The target was dynein light chain 1, a small subunit of cytoplasmic dynein, from Kluyveromyces lactis. The site was a mostly helical surface of acidic, polar and hydrophobic residues, together with the nearby N-terminus.

Target sequence: MSKPVLKASDITDELRDEIFELSSNATANYKLEREIAAYIKKQLDVSQGETWHVIVGKNFGSYVTHEKGYFVYFYIGPLAFLVFKTA

Starting antibody Fv: VH: QVQLQQSGPRLVRPSQTLSLTCAISGDSITNAPRAWSWIRQSPSRGLEWLGRTSYGSSWFNYYAVSVKSRITVNPDTSRNQFTLQLNSVTPEDTALYYCARSPYVGILSNYFDYWGQGTLVTVSS VL: QSALTQPASVSGSPGQSITISCTGTSSLSGYKGLVSWYQQHPDKAPKVLLYDDSKRPSGVSSRFSGSKSGNTASLTISGLQAEDQADYHCSSRASFKELVFGGGTKLTVL

In silico complex, binder last:
């Protein structure tokens, strides 16, 4: 059982915590990183409006532009989660 | 068939801790994305959601603002049950207490498809 | 819970249709949560009738339907029957962490 470990953020505590729970549920139910990412993105697009982007993996570099207040990067166990919104 | 069975004392003295247990059959408390809630009902306040616990890769607990300083909801995976503890009770905590299952918690969606039988708890001297 | 407002009571005759409203107050953040509805007979636990504004669980009659427009959700019961006499509660998320119920509506079937 692995708790999310925050690495970088520009996000409210409430939305961050919801993304943590959503991602923890996704990881418990899906094995493929692509399926985990799709689940998280689809839920956020519905609840927060489009457009969300989710990358899930063990080893990647990233450089992105995001809407202010809508960015979080964290780990659950060995998996990194990059979650952010663009206009 | 999912069933929630409640147990616990029906009379609690003011300033003490109210403790209730909800035993689950036909489902597992660790089945993601389920969530497990306590809800109470009184004539003056109607139905009032108190808090939940949910399991994914870890446990997440959330509590209503009105009670968050006094409440704990604890899962017990070995007994497939979860408990409510509400500290420092007053007569205003007198209510019919329910446990309930949410089949999932989405960012916009949270509904309760199975409910326990209810436990009327009276807080009185 | 004052964040969701329901009429205290409604009434109707057998065979008629009735509608129960559930309106978010200004204290809700735009009332964005999806609404669920529960039927509660005396001395019984609530039973879900509708979720996600309009979806029916298996086993719930198609006489129960739901809609939402703006800040107001509606439960409609068509072909009213005596056994529909009960309390009806709406519910929605108030935030990412918190869920609220409406005050409840007592339906009397005349």
């Amino acid at each position: 059982m692995s708790k999310p470990v925050l690495k970088a953020s520009d996000i409210t505590d409430e939305l961050r915590d919801e993304i943590f729970e959503l991602s923890s549920n996704a990881t418990a139910n899906y094995k493929l990183e692509r399926e985990i990412a799709a689940y998280i993105k689809k839920q956020l697009d519905v609840s927060q409006g489009e457009t969300w982007h989710v990358i899930v993996g063990k080893n990647f570099g990233s450089y992105v532009t995001h809407e202010k207040g809508y960015f979080v990067y964290f780990y659950i166990g060995p998996l990194a989660f990059l979650v952010f919104k663009t206009a | 068939q999912v069933q929630l069975q409640q147990s616990g004392p029906r009379l609690v003295r003011p300033s003490q801790t109210l403790s209730l247990t909800c035993a689950i059959s036909g489902d597992s408390i660790t089945n993601a994305p389920r969530a497990w809630s306590w809800i109470r009902q009184s004539p003056s306040r109607g139905l009032e959601w108190l808090g939940r616990t949910s399991y994914g890769s870890s446990w997440f607990n959330y509590y209503a603002v009105s009670v968050k300083s006094r409440i704990t909801v604890n899962p017990d995976t070995s007994r497939n049950q979860f408990t409510l503890q509400l500290n420092s009770v007053t007569p205003e905590d007198t209510a019919l207490y329910y446990c309930a299952r949410s089949p999932y918690v989405g960012i916009l969606s949270n509904y309760f498809d199975y409910w326990g039988q209810g436990t009327l708890v009276t807080v009185s001297s | 819970q004052s964040a969701l407002t329901q009429p205290a009571s409604v009434s109707g005759s057998p065979g008629q249709s009735i509608t129960i409203s559930c309106t978010g107050t200004s204290s809700l953040s735009g009332y964005k949560g999806l609404v669920s509805w529960y039927q509660q007979h005396p001395d019984k636990a609530p039973k879900v009738l509708l979720y996600d504004d309009s979806k029916r669980p298996s086993g719930v009659s198609s006489r129960f339907s739901g809609s939402k427009s703006g800040n107001t959700a509606s439960l409609t019961i068509s072909g009213l029957q005596a056994e529909d006499q009960a309390d009806y509660h709406c519910s929605s998320r108030a935030s990412f962490k918190e869920l609220v119920f409406g005050g409840g509506t007592k339906l009397t079937v005349l």

All structures were predicted, and the binding outcomes were computed from their interfaces rather than measured. Antibody residues are marked HC (heavy chain) or LC (light chain) and numbered sequentially along each chain; unmarked residues belong to the target. Each mutant was compared with its parent sequence, the best design at that point.

## Mutant 1

HC Gly56 to Asn and HC Ser58 to Leu altered CDR-H2, where the glycine had grazed Ser24, Asn25 and Ala28 and the serine had rested against Met1 and Lys3. Together they weakened the predicted association. No reliable pose emerged, and neither edit could be blamed individually.

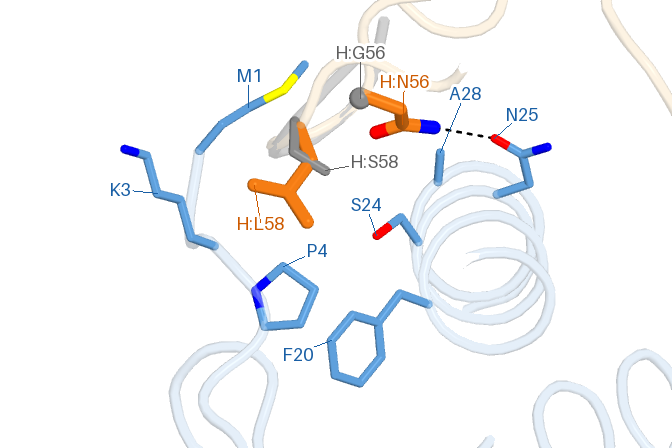
HC Gly56 to Asn and HC Ser58 to Leu near Met1, Lys3 and Ser24, with the parent overlaid on the new pose (old side chains gray, new orange, target blue). Here and below, any dashes link polar atoms that lie close in one sampled model; some don't hold up in repeat predictions, and the text doesn't count them.

## Mutant 2

HC Leu108 to Trp enlarged a CDR-H3 residue that had contacted Val46. In a word, the prediction was worse. The antibody could not be placed confidently, perhaps because the indole was too bulky.

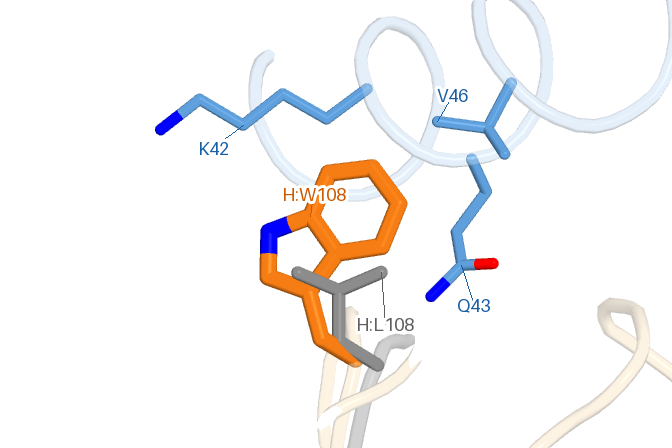
HC Leu108 to Trp near Lys42, Gln43 and Val46, with the parent overlaid on the new pose.

## Mutant 3

HC Pro33 to Asn (CDR-H1) accompanied LC Lys97 to Arg (CDR-L3). The proline had touched Asn25; the lysine had touched Glu14 and formed a salt bridge with Asp17. This mutant was predicted to bind better and became the parent sequence. HC Asn33 hydrogen-bonded to Asn29 and the HC Ala32 backbone to Asn25, while the arginine kept the salt bridge. Pairing with these target amides plausibly helped, although neither edit was isolated.

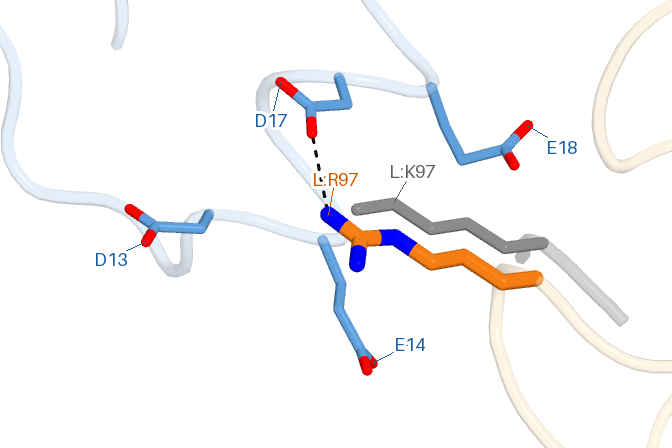
LC Lys97 to Arg near Glu14 and Asp17.

## Mutant 4

HC Ile107 to Val shortened a CDR-H3 residue that had contacted Glu18, Ser47 and Gln48, with a backbone hydrogen bond to Glu18. The predicted association was essentially unaltered, and the parent was retained. Valine lay against Gln43 and Ser47, apparently an even exchange of contacts.

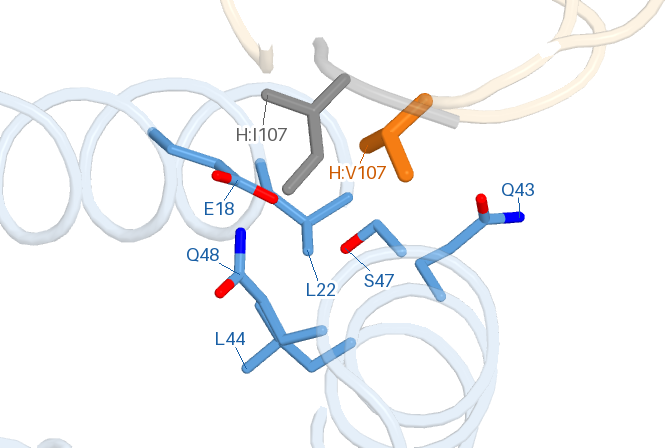
HC Ile107 to Val near Glu18, Gln43 and Ser47.

## Mutant 5

HC Phe60 to Lys replaced a CDR-H2 ring nestled among Pro4, Phe20, Glu21 and Ser24. The computed verdict was far worse. No dependable pose remained, suggesting that a flexible cation could not replace aromatic packing, even beside acidic residues.

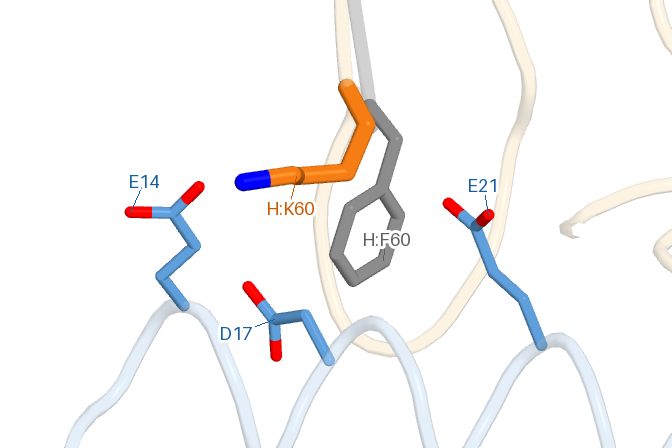
HC Phe60 to Lys near Glu14, Asp17 and Glu21, with the parent overlaid on the new pose.

## Mutant 6

HC Ala32 to Leu (CDR-H1) and LC Gly30 to Thr (CDR-L1) changed residues whose backbones had hydrogen-bonded to Asn25 and Gln48, respectively. This mutant was predicted to bind about equally and was not kept. In a shifted pose, leucine reached Met1 and Ala28, while threonine made no stable contact. New packing may have offset the lost bonds.

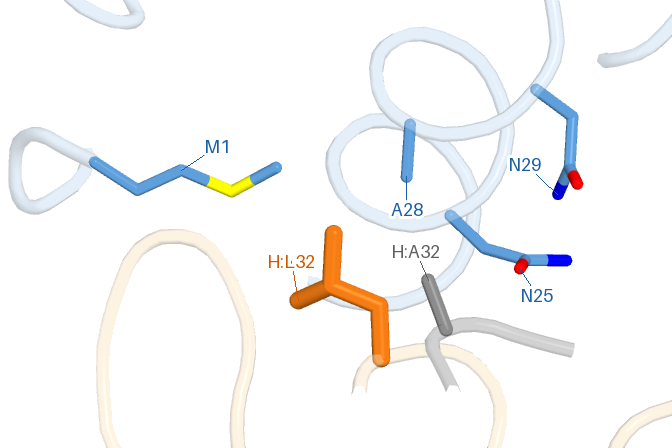
HC Ala32 to Leu near Met1, Asn25 and Ala28.

## Mutant 7

HC Gly106 to Tyr added a ring where CDR-H3 had only brushed Glu18 and Glu21. The modelled association stayed about level, so the parent stood. Tyrosine packed against Glu21 and Leu22 and hydrogen-bonded to the Glu18 and Leu22 backbones. However, the pose moved, and lost contacts with Lys3, Pro4 and Asn25 possibly cancelled the gain.

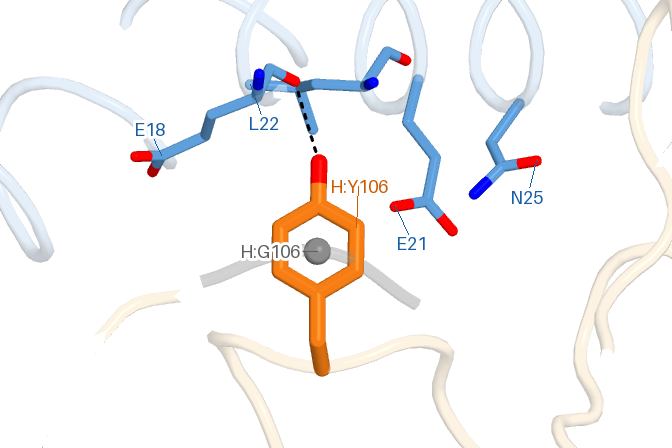
HC Gly106 to Tyr near Glu18, Glu21 and Leu22.

## Mutant 8

HC Ser57 to Gly trimmed a CDR-H2 residue that had hydrogen-bonded to Ser2 and Ser24. The prediction was, in short, better, and the edit was carried forward. Glycine merely skimmed the N-terminus, but a changed pose brought hydrogen bonds from HC Tyr62 to Glu21 and from the HC Gly56 and HC Ile107 backbones to Ser24 and Gln43, respectively. A smaller, more flexible residue may have let the antibody settle differently.

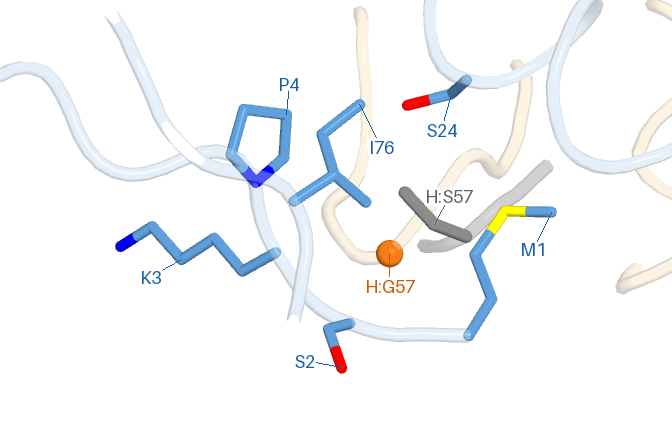
HC Ser57 to Gly near Met1, Ser2, Lys3 and Ser24.

## Mutant 9

HC Tyr104 to Ser changed a CDR-H3 residue without persistent target contacts. This mutant was expected to bind much like its parent and was set aside. Serine scarcely reached Tyr39, and the ring appeared dispensable.

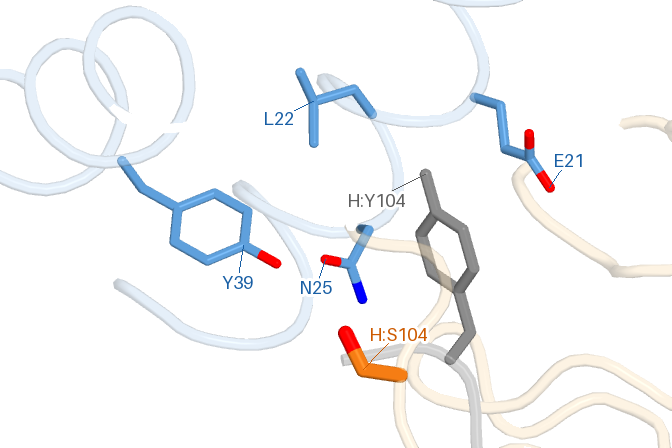
HC Tyr104 to Ser near Asn25 and Tyr39.

## Mutant 10

HC Val105 to Phe enlarged another CDR-H3 residue lacking stable contacts. It left the predicted association about unchanged and was not adopted. Its backbone hydrogen-bonded to Tyr39, but the ring found no steady packing, and gains and losses elsewhere seemingly balanced.

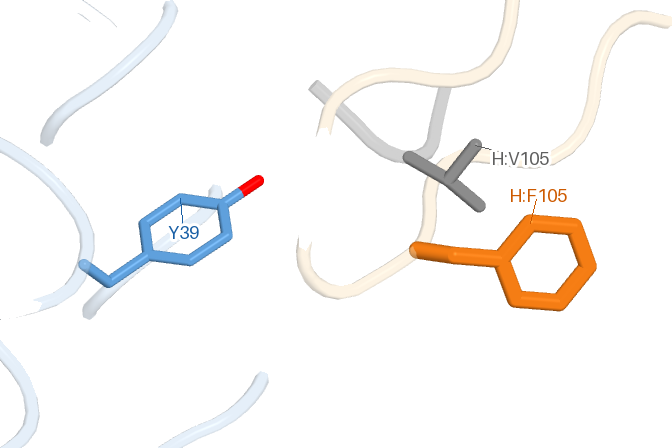
HC Val105 to Phe near Tyr39.

## Mutant 11

HC Gly56 to His added a side chain where the backbone had hydrogen-bonded to Ser24. Put briefly, the computed result was worse. Histidine kept that bond and contacted Glu21, Ser24 and Asn25, yet HC Ile107 lost Gln43 and Ser47. Bulk in CDR-H2 may have disturbed the seating of CDR-H3.

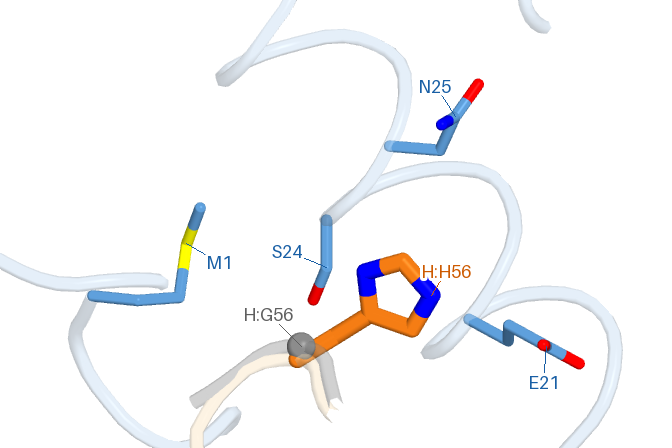
HC Gly56 to His near Glu21, Ser24 and Asn25.

## Mutant 12

HC Gly57 to Gln was paired with LC Phe96 to Arg (CDR-L3). The glycine had grazed the target's N-terminus, and the ring had leaned on Glu18 and Ser47. This mutant was predicted to bind far worse. Without a trustworthy pose, crowding of CDR-H2 and loss of aromatic packing both remained possible causes.

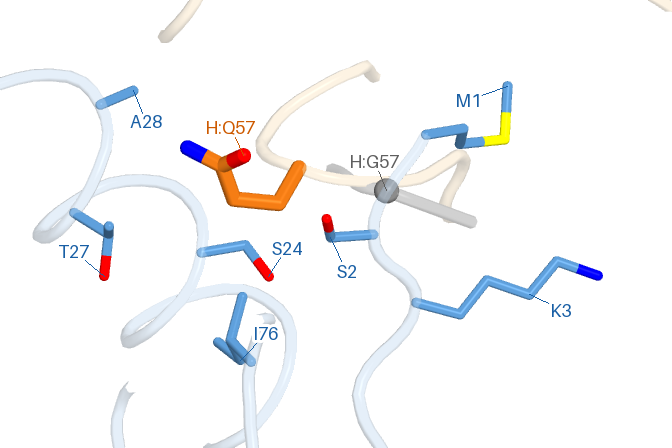
HC Gly57 to Gln near Met1, Ser2 and Ser24.

## Mutant 13

HC Ile107 to Leu came with the reversion LC Arg97 to Lys. The isoleucine had contacted Gln43 and Ser47, and the arginine had by then formed a salt bridge with Glu14. The pair did not appreciably alter the predicted association and was dropped. Leucine kept the backbone hydrogen bond to Gln43 and touched Val46, while lysine paired with Glu21, suggesting that similar chemistry found equivalent partners.

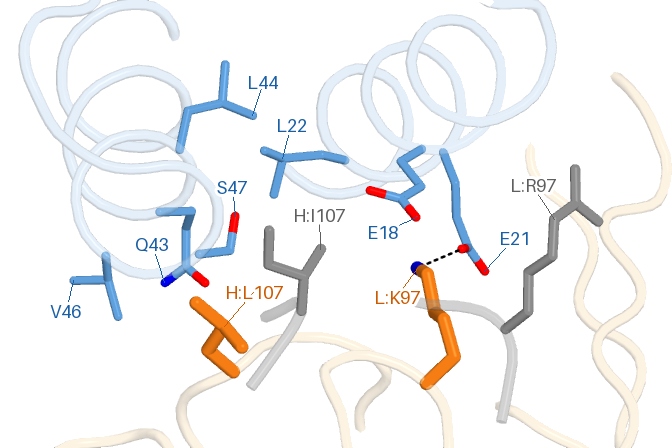
HC Ile107 to Leu and LC Arg97 to Lys near Glu21, Gln43 and Val46.

## Mutant 14

HC Ile107 to Val recurred, now in the HC Gly57 background, where the isoleucine had packed against Gln43 and Ser47. In a word, the prediction was better, and this became the parent sequence. Valine retained the backbone bond to Gln43 and contacted Val46 and Ser47, while the HC Val105 backbone hydrogen-bonded to Tyr39. The contrast with mutant 4 suggested that the shorter branch helped only in the shifted pose.

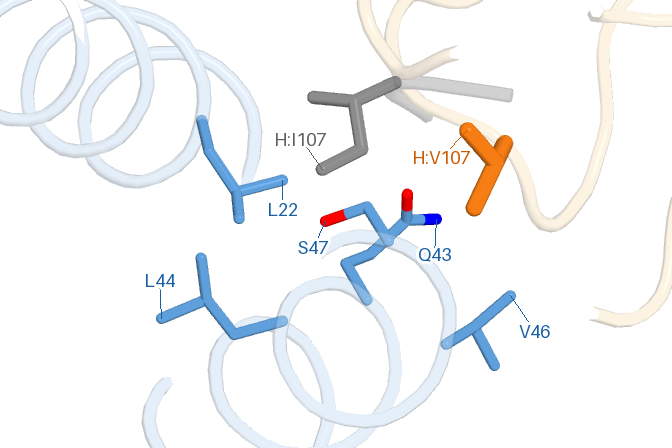
HC Ile107 to Val near Gln43, Val46 and Ser47.

## Mutant 15

HC Asn33 to His and HC Ser58 to Asp changed a hydrogen-bond partner of Asn29 and a neighbor of Lys3, respectively. This mutant was modelled as binding worse. Both contacts survived, so they did not explain the decline. Elsewhere, HC Tyr62 lost Glu21 and HC Val105 lost its bond to Tyr39, which may have contributed.

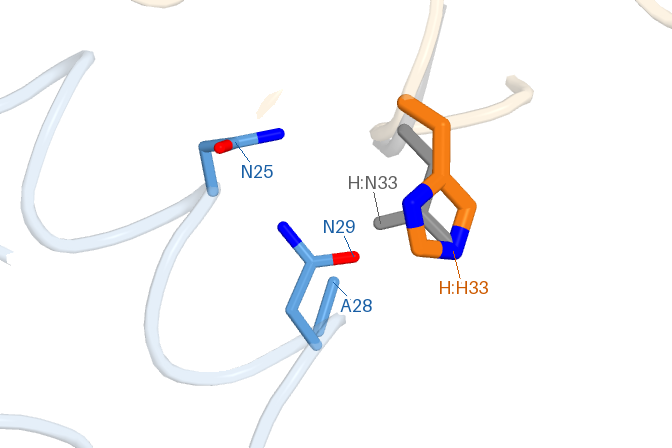
HC Asn33 to His near Ala28 and Asn29.

## Mutant 16

HC Phe60 to Asn removed the ring lying against Phe20 and Glu21. It greatly weakened the predicted association. As with lysine, the pose was uncertain, consistent with a need for a large nonpolar surface here.

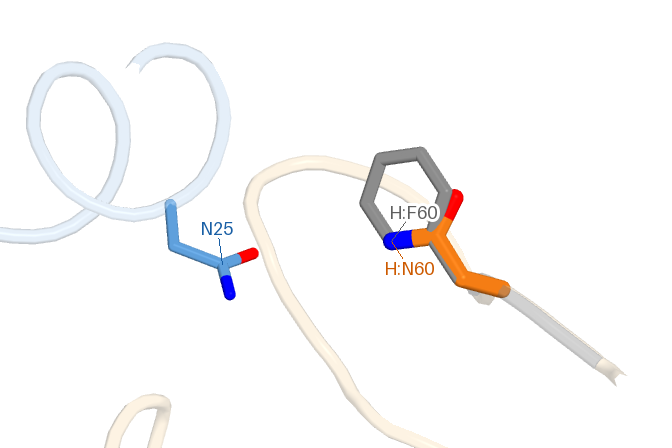
HC Phe60 to Asn near Asn25, with the parent overlaid on the new pose.

## Mutant 17

HC Gly56 to Leu and HC Val105 to Leu changed residues whose backbones had bonded to Ser24 and Tyr39, respectively; the valine had also touched Asn25. The computed verdict was worse. The pose shifted and both bonds disappeared, as did those from HC Ser54 and HC Tyr62 to Glu21. HC Leu56 contacted Glu21, Ser24 and Asn25, apparently too little compensation.

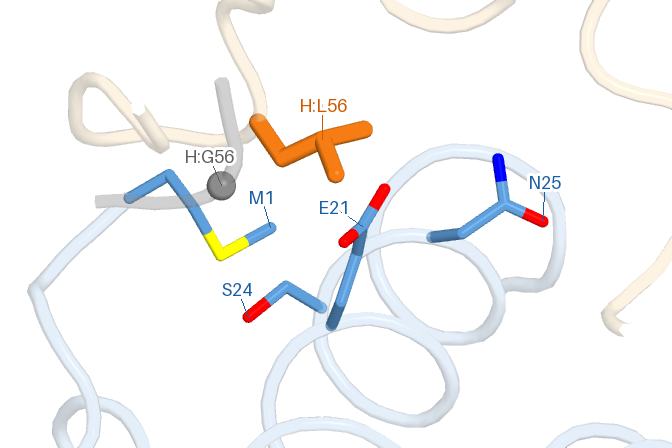
HC Gly56 to Leu near Glu21, Ser24 and Asn25.

## Mutant 18

HC Asn33 to Phe and HC Gly56 to Ser replaced hydrogen-bond partners of Asn29 and Ser24, respectively. This mutant was expected to bind far worse. Phenylalanine lay against Asn29 and Tyr30, and serine hydrogen-bonded to Asn25. Losing both original bonds and the HC Phe60 contact with Phe20 probably mattered, although the edits were not separated.

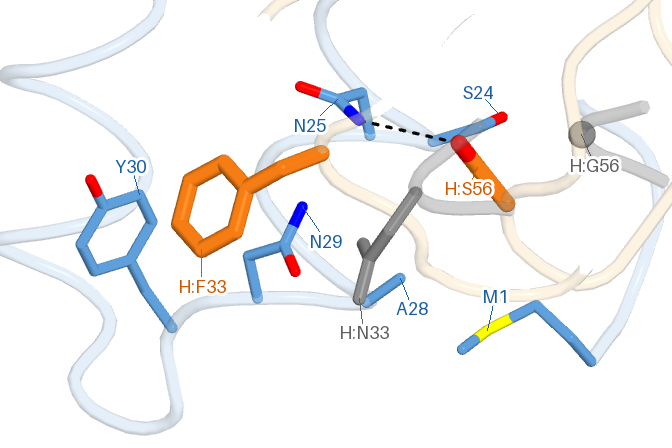
HC Asn33 to Phe and HC Gly56 to Ser near Ser24, Asn25, Asn29 and Tyr30.

## Mutant 19

HC Leu108 to Phe accompanied LC Tyr31 to Leu (CDR-L1). The original leucine had contacted Lys42, Gln43 and Val46, and the tyrosine Ser47. Together the edits strengthened the predicted association and were kept. HC Phe108 covered the same residues as before, and LC Leu31 joined it on Val46. A closer hydrophobic fit was plausible, but neither edit could be credited alone.

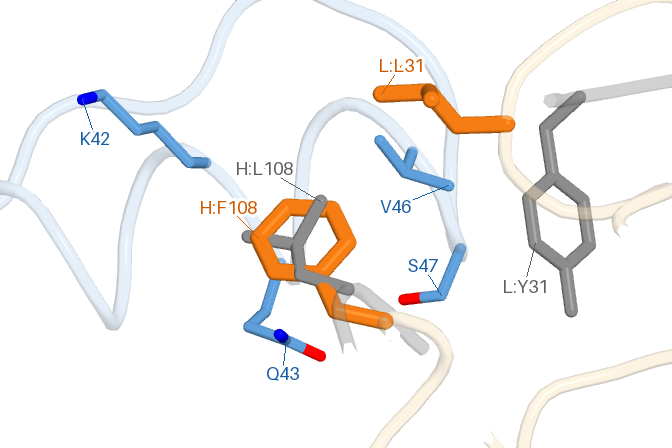
HC Leu108 to Phe and LC Tyr31 to Leu near Lys42, Gln43, Val46 and Ser47.

## Final design and target preferences

Mutant 19 was the best overall and was predicted to bind far better than the start, with a confidently modelled interface. It carried HC Pro33 to Asn, HC Ser57 to Gly, HC Ile107 to Val, HC Leu108 to Phe, LC Tyr31 to Leu and LC Lys97 to Arg.

Final sequence: VH: QVQLQQSGPRLVRPSQTLSLTCAISGDSITNANRAWSWIRQSPSRGLEWLGRTSYGGSWFNYYAVSVKSRITVNPDTSRNQFTLQLNSVTPEDTALYYCARSPYVGVFSNYFDYWGQGTLVTVSS VL: QSALTQPASVSGSPGQSITISCTGTSSLSGLKGLVSWYQQHPDKAPKVLLYDDSKRPSGVSSRFSGSKSGNTASLTISGLQAEDQADYHCSSRASFRELVFGGGTKLTVL

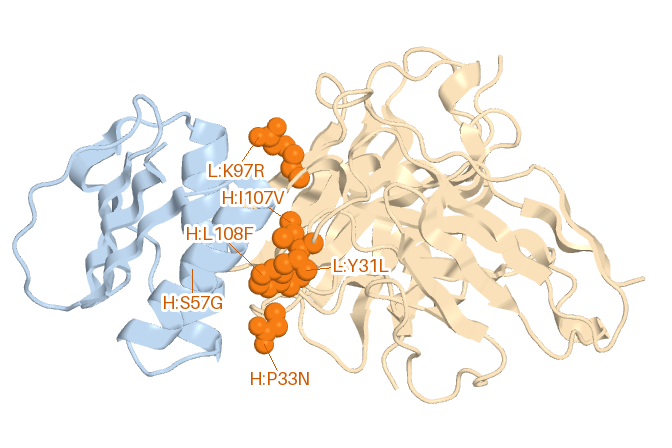
The final complex, with the target pale blue, the antibody pale orange and side chains differing from the start as orange spheres.

The predictions favored two packing regions: aromatic HC Phe60 against Phe20 and Glu21, and hydrophobic HC Val107, HC Phe108 and LC Leu31 around Val46. LC Phe96 added a ring against Glu18, Glu21 and Leu22. Polar partners completed the interface, with HC Arg52, HC Ser54 and HC Tyr62 engaging Glu21, the HC Asn33 amide pairing with Asn25 and Asn29, and cationic LC Arg97 meeting Glu14.

The predictions also favored a compact CDR-H2, with HC Gly56 and HC Gly57. They disfavored polar replacements for HC Phe60, tryptophan at HC position 108, and every mutant that gave HC position 56 a side chain. Added local contacts were a poor guide, since they often came with losses elsewhere.